Interviewer: The surface this nanobody covers takes in the active-site region of the target and some neighbouring loops. The target is a thiol-disulfide isomerase or thioredoxin from Natronoarchaeaceae, possibly one domain of it.

Target sequence: MTVTLKDFYADWCGPCKTQDPILEEIEEEWEDRFDLEKVNVDEQQDIANEYQVRSLPTLIVENEDGIVERFVGVTQREDIEDALESAGA

Starting nanobody: QVQLVESGGGLVQAGGSLRLSCAASESTFSNYAIGWFRQAPGPEREFVATIRGGDGTTYYRNSVKGRFTISRDNAKNTVYLQMNNMKPEDTAVYYCAADRDGIALLPLGYDYWGQGTQVTVSS

Backbone model:
Amino acid sequence: MTVTLKDFYADWCGPCKTQDPILEEIEEEWEDRFDLEKVNVDEQQDIANEYQVRSLPTLIVENEDGIVERFVGVTQREDIEDALESAGA
Amino acid sequence: QVQLVESGGGLVQAGGSLRLSCAASESTFSNYAIGWFRQAPGPEREFVATIRGGDGTTYYRNSVKGRFTISRDNAKNTVYLQMNNMKPEDTAVYYCAADRDGIALLPLGYDYWGQGTQVTVSS
Repeated sequence: MTVTLKDFYADWCGPCKTQDPILEEIEEEWEDRFDLEKVNVDEQQDIANEYQVRSLPTLIVENEDGIVERFVGVTQREDIEDALESAGA
Repeated sequence: QVQLVESGGGLVQAGGSLRLSCAASESTFSNYAIGWFRQAPGPEREFVATIRGGDGTTYYRNSVKGRFTISRDNAKNTVYLQMNNMKPEDTAVYYCAADRDGIALLPLGYDYWGQGTQVTVSS
């Protein structure tokens, strides 16, 4: 399974900056077990609309079968890791 | 149902100021997140500023930070956008929008929209 974590953010979003170091730690420790895709909603509004993103930060864990988990707001490492495992990472 | 009425748009010279108002018909307005969006020619509405319900946390598009100020007068059920040091690139139709859950930041999160007010900044 190809597992992707989409991180929807904006440069003006303070809580998004709180989320960043959490994602960096996971990416470093999990290595190539999943792909991290950062989506700047001001530059890629069509993708944010496609995933029905309404607030920030929003994390979406998905695999080839579709969306596995959606988190709105700053999300702790444990919850993100559980979703990545559920998606097959 | 929430009815939103924008006012305060118009023509202003570069460097000038305008204040937009967004008046709501509903007394629970203080719990709503109120956002200002703008649309220049083209299909997309651009985020300008939001004030959350409850704690009143504000967010600003970086290009307007320091020039624009969003504020709320709950006694009047009105949100204001004070626009200072205006530039030609601020020219757009400005919309206010409301989210009664108090948390929206992006257009799809807002259920109620005003009709828009034109702001034109001449050089």

How do they meet?

Designer: The binder's CDR3 lies along the target's Q52 to L56, while its CDR2 and framework touch the target's W12, with CDR2 also reaching P15. Numbering is sequential along each chain, without an antibody scheme. All structures and outcomes here are computed predictions, not measurements. Each mutant is compared with the template, the best design so far.

Interviewer: Where does Y59D, in the binder's CDR2, land relative to the starting template?

Designer: Below it, by prediction. The tyrosine rests against the target's W12 and P15, whereas the aspartate mutant has no reliable placement. A small, charged group is probably a poor partner for those largely nonpolar rings.

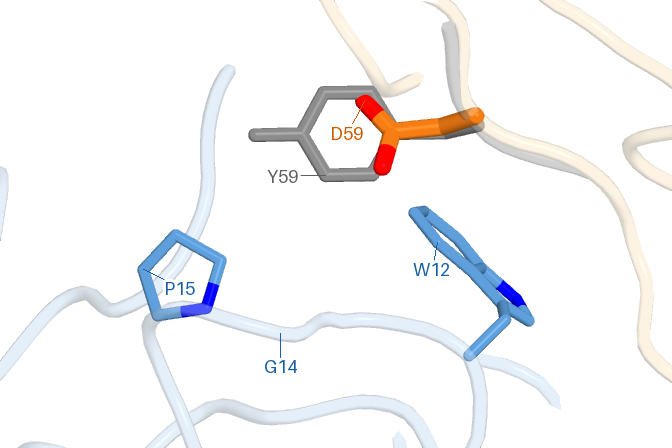
Y59D near the target's W12, G14 and P15, with the old side chain gray, the new one orange and target residues blue. These views use one predicted model apiece and draw its polar contacts as dashes; the text goes by what most predictions agree on, which may be fewer bonds.

Interviewer: Is F29I, in CDR1, a gain or a loss?

Designer: A predicted gain, so it becomes the template. Neither side chain makes lasting contact with the target, and a backbone hydrogen bond from the binder's R45 to the target's Q45 disappears. The contacts don't explain the improvement.

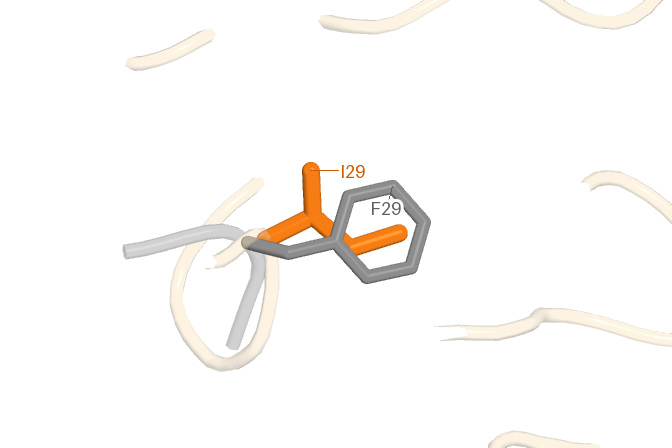
F29I, with no target residue close enough to draw.

Interviewer: What happens to binding with R52L in CDR2 and G109S in CDR3?

Designer: It is predicted to deteriorate sharply. The binder's R52 gives up its hydrogen bond to the target's S55. Serine 109 presses on the target's R54 and hydrogen-bonds to its backbone, where glycine only grazes that residue. The new contacts bring no net benefit, but this pair alone cannot assign the blame.

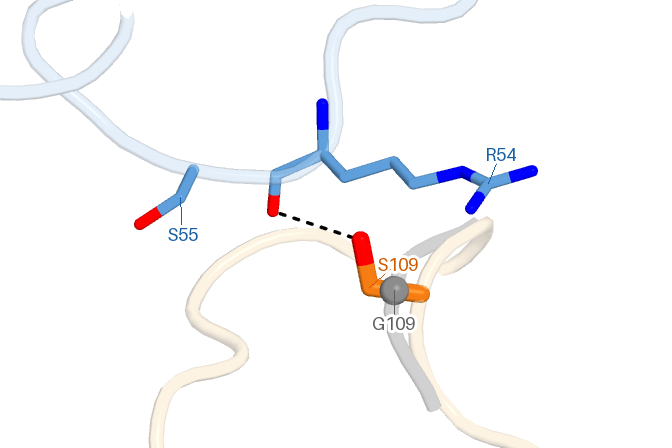
G109S beside the target's R54 and S55.

Interviewer: Where does Y59L land?

Designer: Below the template in the predictions. Tyrosine here covers the target's W12, C13 and P15, while leucine only brushes W12. Being hydrophobic seems insufficient without the reach and flat face of a ring.

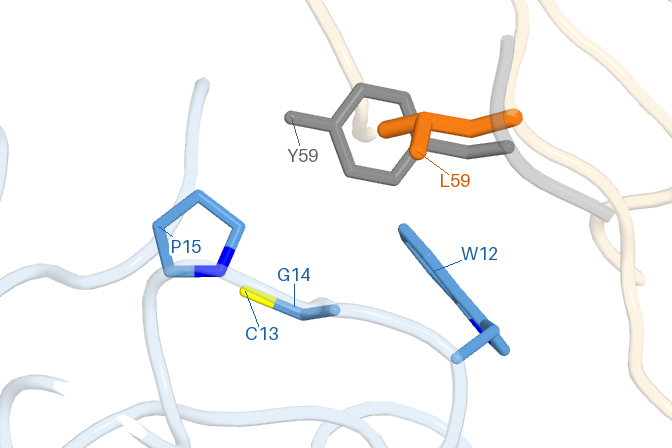
Y59L beside the target's W12, C13 and P15.

Interviewer: Is R52P together with Y59L a gain or a loss?

Designer: A predicted loss. Proline cannot make the arginine's hydrogen bond to the target's S55, and leucine again keeps just a faint touch on W12. Since Y59L loses by itself, proline's share is unclear.

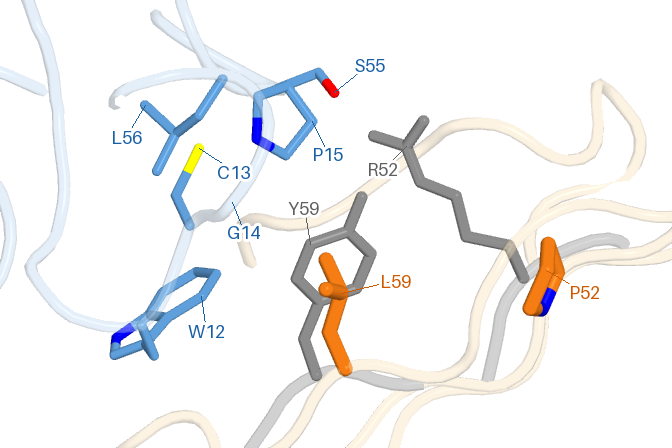
Y59L and R52P with the target's W12, P15, S55 and L56.

Interviewer: What happens to binding with G109D?

Designer: It probably deteriorates badly. Glycine sits at the edge of the target's R54, and with aspartate the complex has no dependable arrangement. An acid beside an arginine sounds attractive, but this spot may need glycine's small size or backbone freedom.

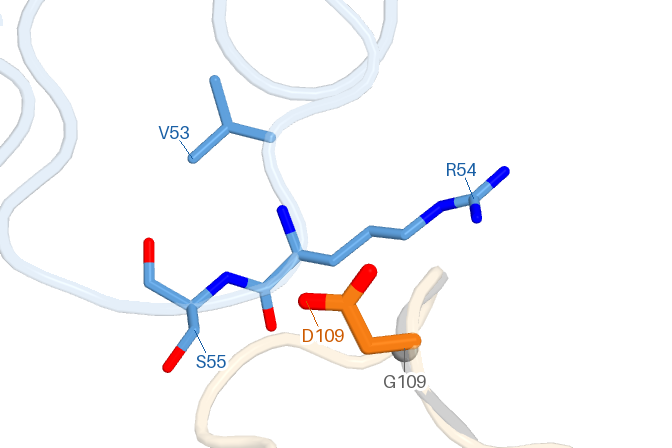
G109D laid onto the earlier design's pose, near the target's V53, R54 and S55.

Interviewer: Where does Y59F with L108V, a CDR3 edit, land?

Designer: Above the template as modelled, and both edits carry forward. Phenylalanine keeps the ring against the target's W12 and P15, though not C13. The shorter valine keeps the target's Q52 and trades N49 for R54. That arginine also gains salt bridges from the binder's D99 and D101, and a hydrogen bond from the G109 backbone. CDR3 may be settling more closely around it, although neither edit can take the credit alone.

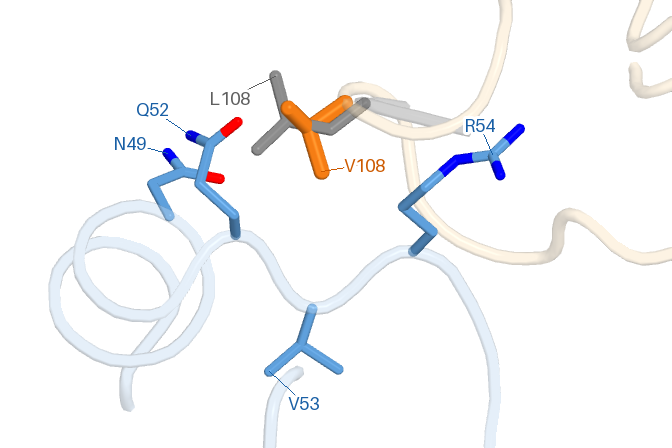
L108V among the target's N49, Q52, V53 and R54.

Interviewer: Is G109E a gain or a loss?

Designer: A large predicted loss. The glycine backbone now hydrogen-bonds to the target's R54, and the glutamate mutant cannot be placed with confidence. A longer acid does not rescue the position, which suggests that charge pairing cannot make up for losing glycine.

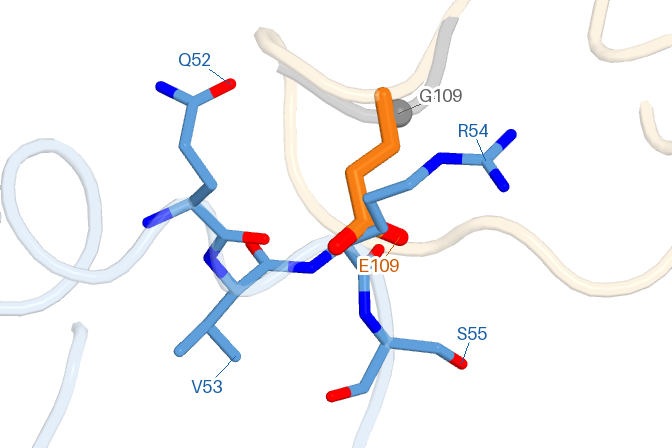
G109E laid onto the earlier design's pose, near the target's Q52, R54 and S55.

Interviewer: What happens to binding with F59M and, in CDR3, D99Y?

Designer: It is expected to weaken greatly, and no trustworthy pose emerges. Methionine replaces the ring lying on the target's W12 and P15, while tyrosine removes a charge that pairs with its R54. Either could be responsible.

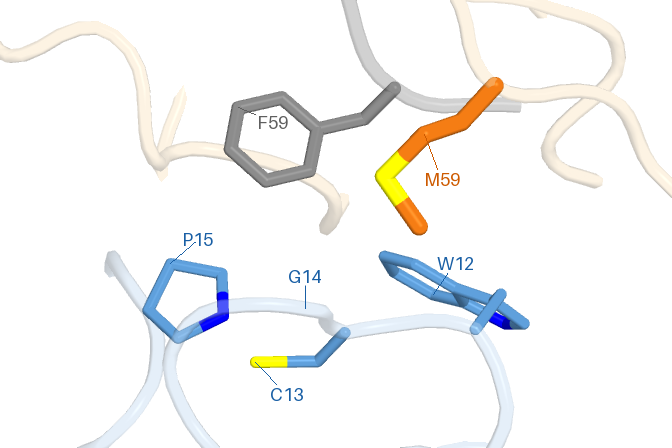
F59M near the target's W12, C13 and P15.

Interviewer: Where does F59Y with L105M, in CDR3, land?

Designer: On par in the predictions, so the template stays. Either ring at 59 meets the target's W12 and P15. Methionine keeps leucine's contacts with the target's W12 and L56 and the backbone hydrogen bond with R54, and it adds S55. Both swaps preserve the general chemistry, which probably explains the tie.

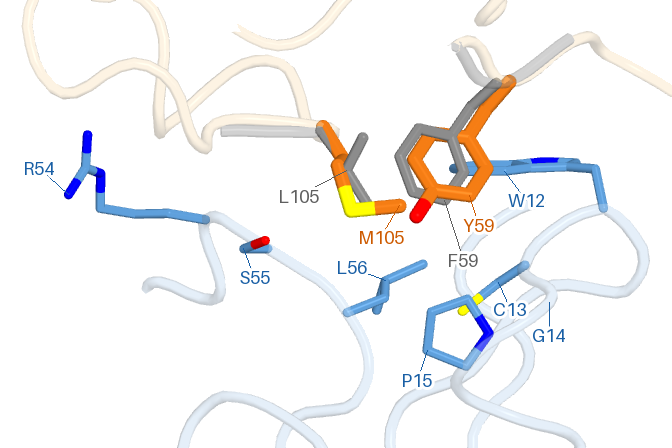
L105M and F59Y with the target's W12, P15, R54, S55 and L56.

Interviewer: Is G109S alone a gain or a loss?

Designer: A large predicted loss. The template's backbone hydrogen bond to the target's R54 gives way to an uncertain pose. Even a small, neutral side chain is costly here, so this edit could account for the earlier drop alongside R52L.

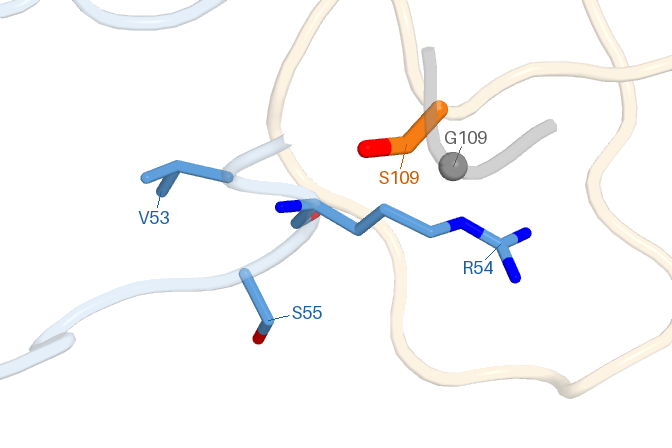
G109S near the target's V53, R54 and S55.

Interviewer: What happens to binding with I103L and L105R, both in CDR3?

Designer: It probably falls steeply, with no convincing docked arrangement. In the template, the I103 backbone hydrogen-bonds to the target's S55, and L105 lies against its W12 and L56. I suspect the positive charge, placed on a greasy patch near the target's R54, but the edits are not separated.

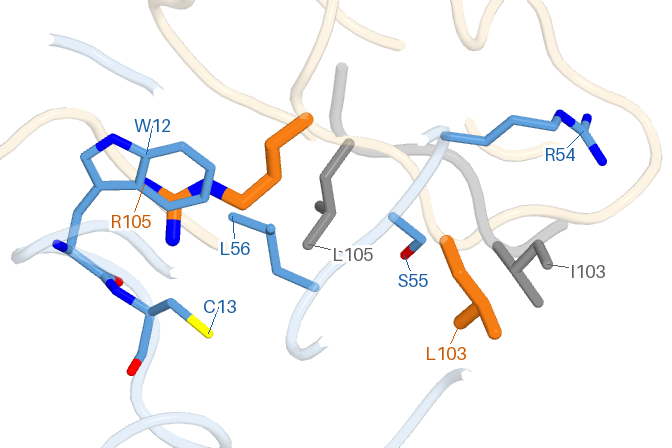
L105R and I103L laid onto the earlier design's pose, near the target's W12, R54, S55 and L56.

Interviewer: Where does I103W land?

Designer: On par by prediction, and it is not kept. Tryptophan makes the same hydrogen bond to the target's S55 and adds no steady packing. That bond uses the binder's backbone, which may be why a much larger side chain changes so little.

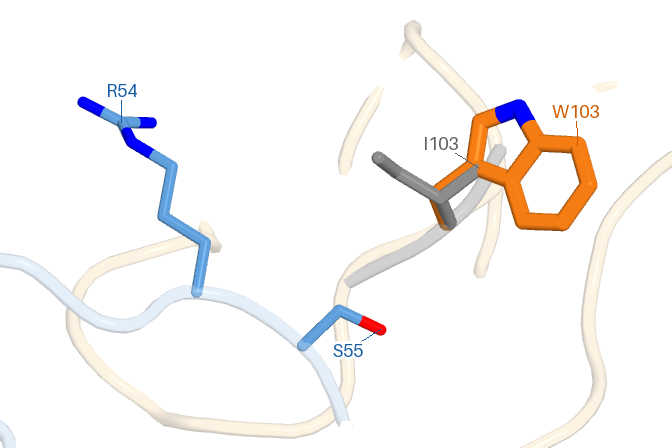
I103W beside the target's R54 and S55.

Interviewer: Is I103W with Y110F, also in CDR3, a gain or a loss?

Designer: A predicted gain, and both join the template. Tryptophan retains the backbone bond and now lies against the target's R54, S55 and V72. Position 110 has no stable target contact with either ring. Since I103W alone is level, removing the tyrosine hydroxyl appears to matter, perhaps by letting the loop present the tryptophan differently. Whether Y110F would help alone is unknown.

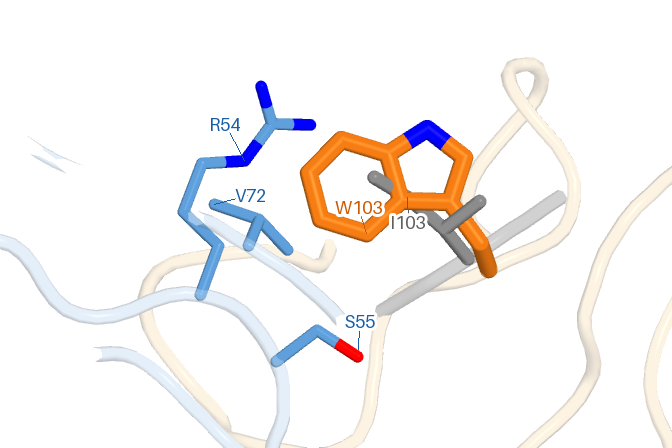
I103W with the target's R54, S55 and V72.

Interviewer: What happens to binding with R52L alone?

Designer: It probably improves, and this mutant becomes the template. The binder's R52 no longer holds the target's S55 even before the edit, so there is no bond to lose. Leucine makes no steady contact either, leaving the gain unexplained. Its earlier poor showing comes with G109S and a different template.

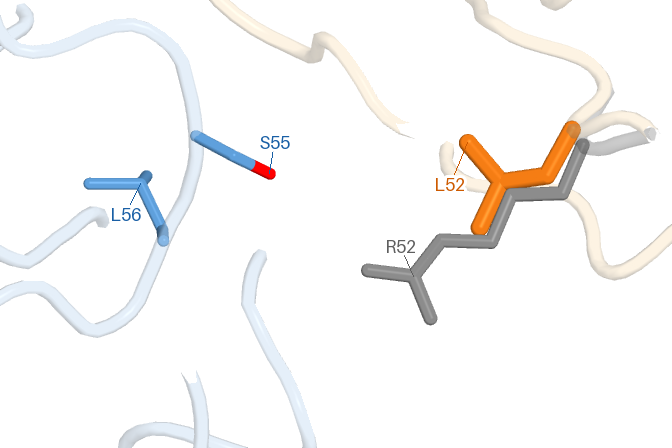
R52L near the target's S55 and L56.

Interviewer: Where does L105F with V108G land?

Designer: Far below the template in the predictions, without a credible pose. Phenylalanine may be too bulky where leucine fits against the target's W12 and L56. Glycine removes the side chain touching the target's Q52 and R54 and could loosen the loop. Their separate effects are unknown.

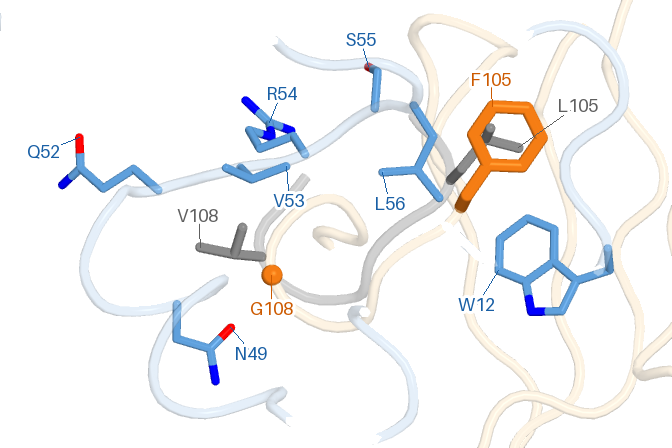
L105F and V108G with the target's W12, Q52, R54 and L56.

Interviewer: Is L105H with G109R a gain or a loss?

Designer: A large predicted loss, again with no secure placement. Histidine brings a polar ring to leucine's contact with the target's W12 and L56. Arginine adds bulk and like charge where glycine skims the target's R54. Given the other replacements at 109, losing glycine might be enough by itself.

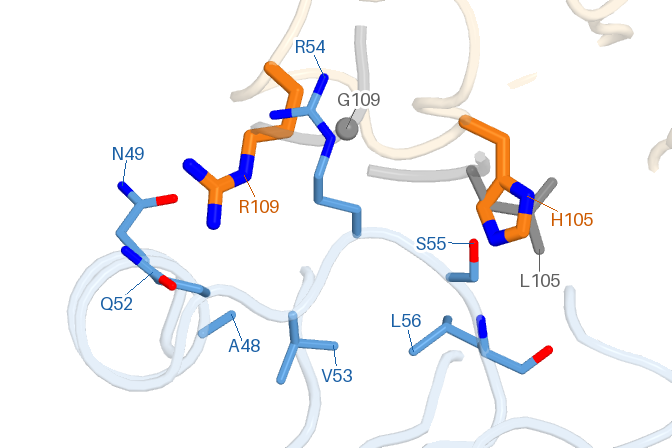
L105H and G109R near the target's Q52, R54, S55 and L56.

Interviewer: Which design comes out best overall?

Designer: The one carrying F29I, R52L, Y59F, I103W, L108V and Y110F. It is predicted to bind far better than the start, with a confidently modelled interface.

Final sequence: QVQLVESGGGLVQAGGSLRLSCAASESTISNYAIGWFRQAPGPEREFVATILGGDGTTFYRNSVKGRFTISRDNAKNTVYLQMNNMKPEDTAVYYCAADRDGWALLPVGFDYWGQGTQVTVSS

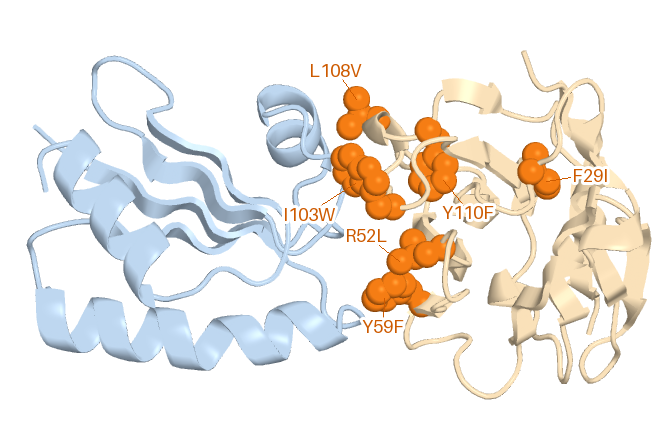
The whole final complex, with the target pale blue, the binder pale orange and side chains that differ from the start as orange spheres.

Interviewer: What does this target want from a binder?

Designer: The predictions favor nonpolar cover for the target's W12 and backbone pairing along its R54 and S55. At binder position 59, that means phenylalanine or tyrosine over W12 and P15, with the framework's F47 and N62 also touching W12. The binder's R45 backbone holds the target's Q45 in the final model.

In CDR3, the binder's L105 and L106 make backbone hydrogen bonds with the target's R54 and pack against its L56, with L106 also reaching V41 and V53. Position 106 is never varied, while 105 seems to accept methionine. Valine at 108 covers the target's Q52 and R54, and tryptophan at 103 reaches its V72 when paired with F110. The binder's I29 and L52 are favored without steady contact.

Above all, the predictions favor keeping glycine at 109, since every mutant replacing it fares far worse. They also argue against aspartate or leucine at 59. Charged or aromatic residues at 105, glycine at 108 and removal of D99 deserve caution, though each appears only alongside another edit.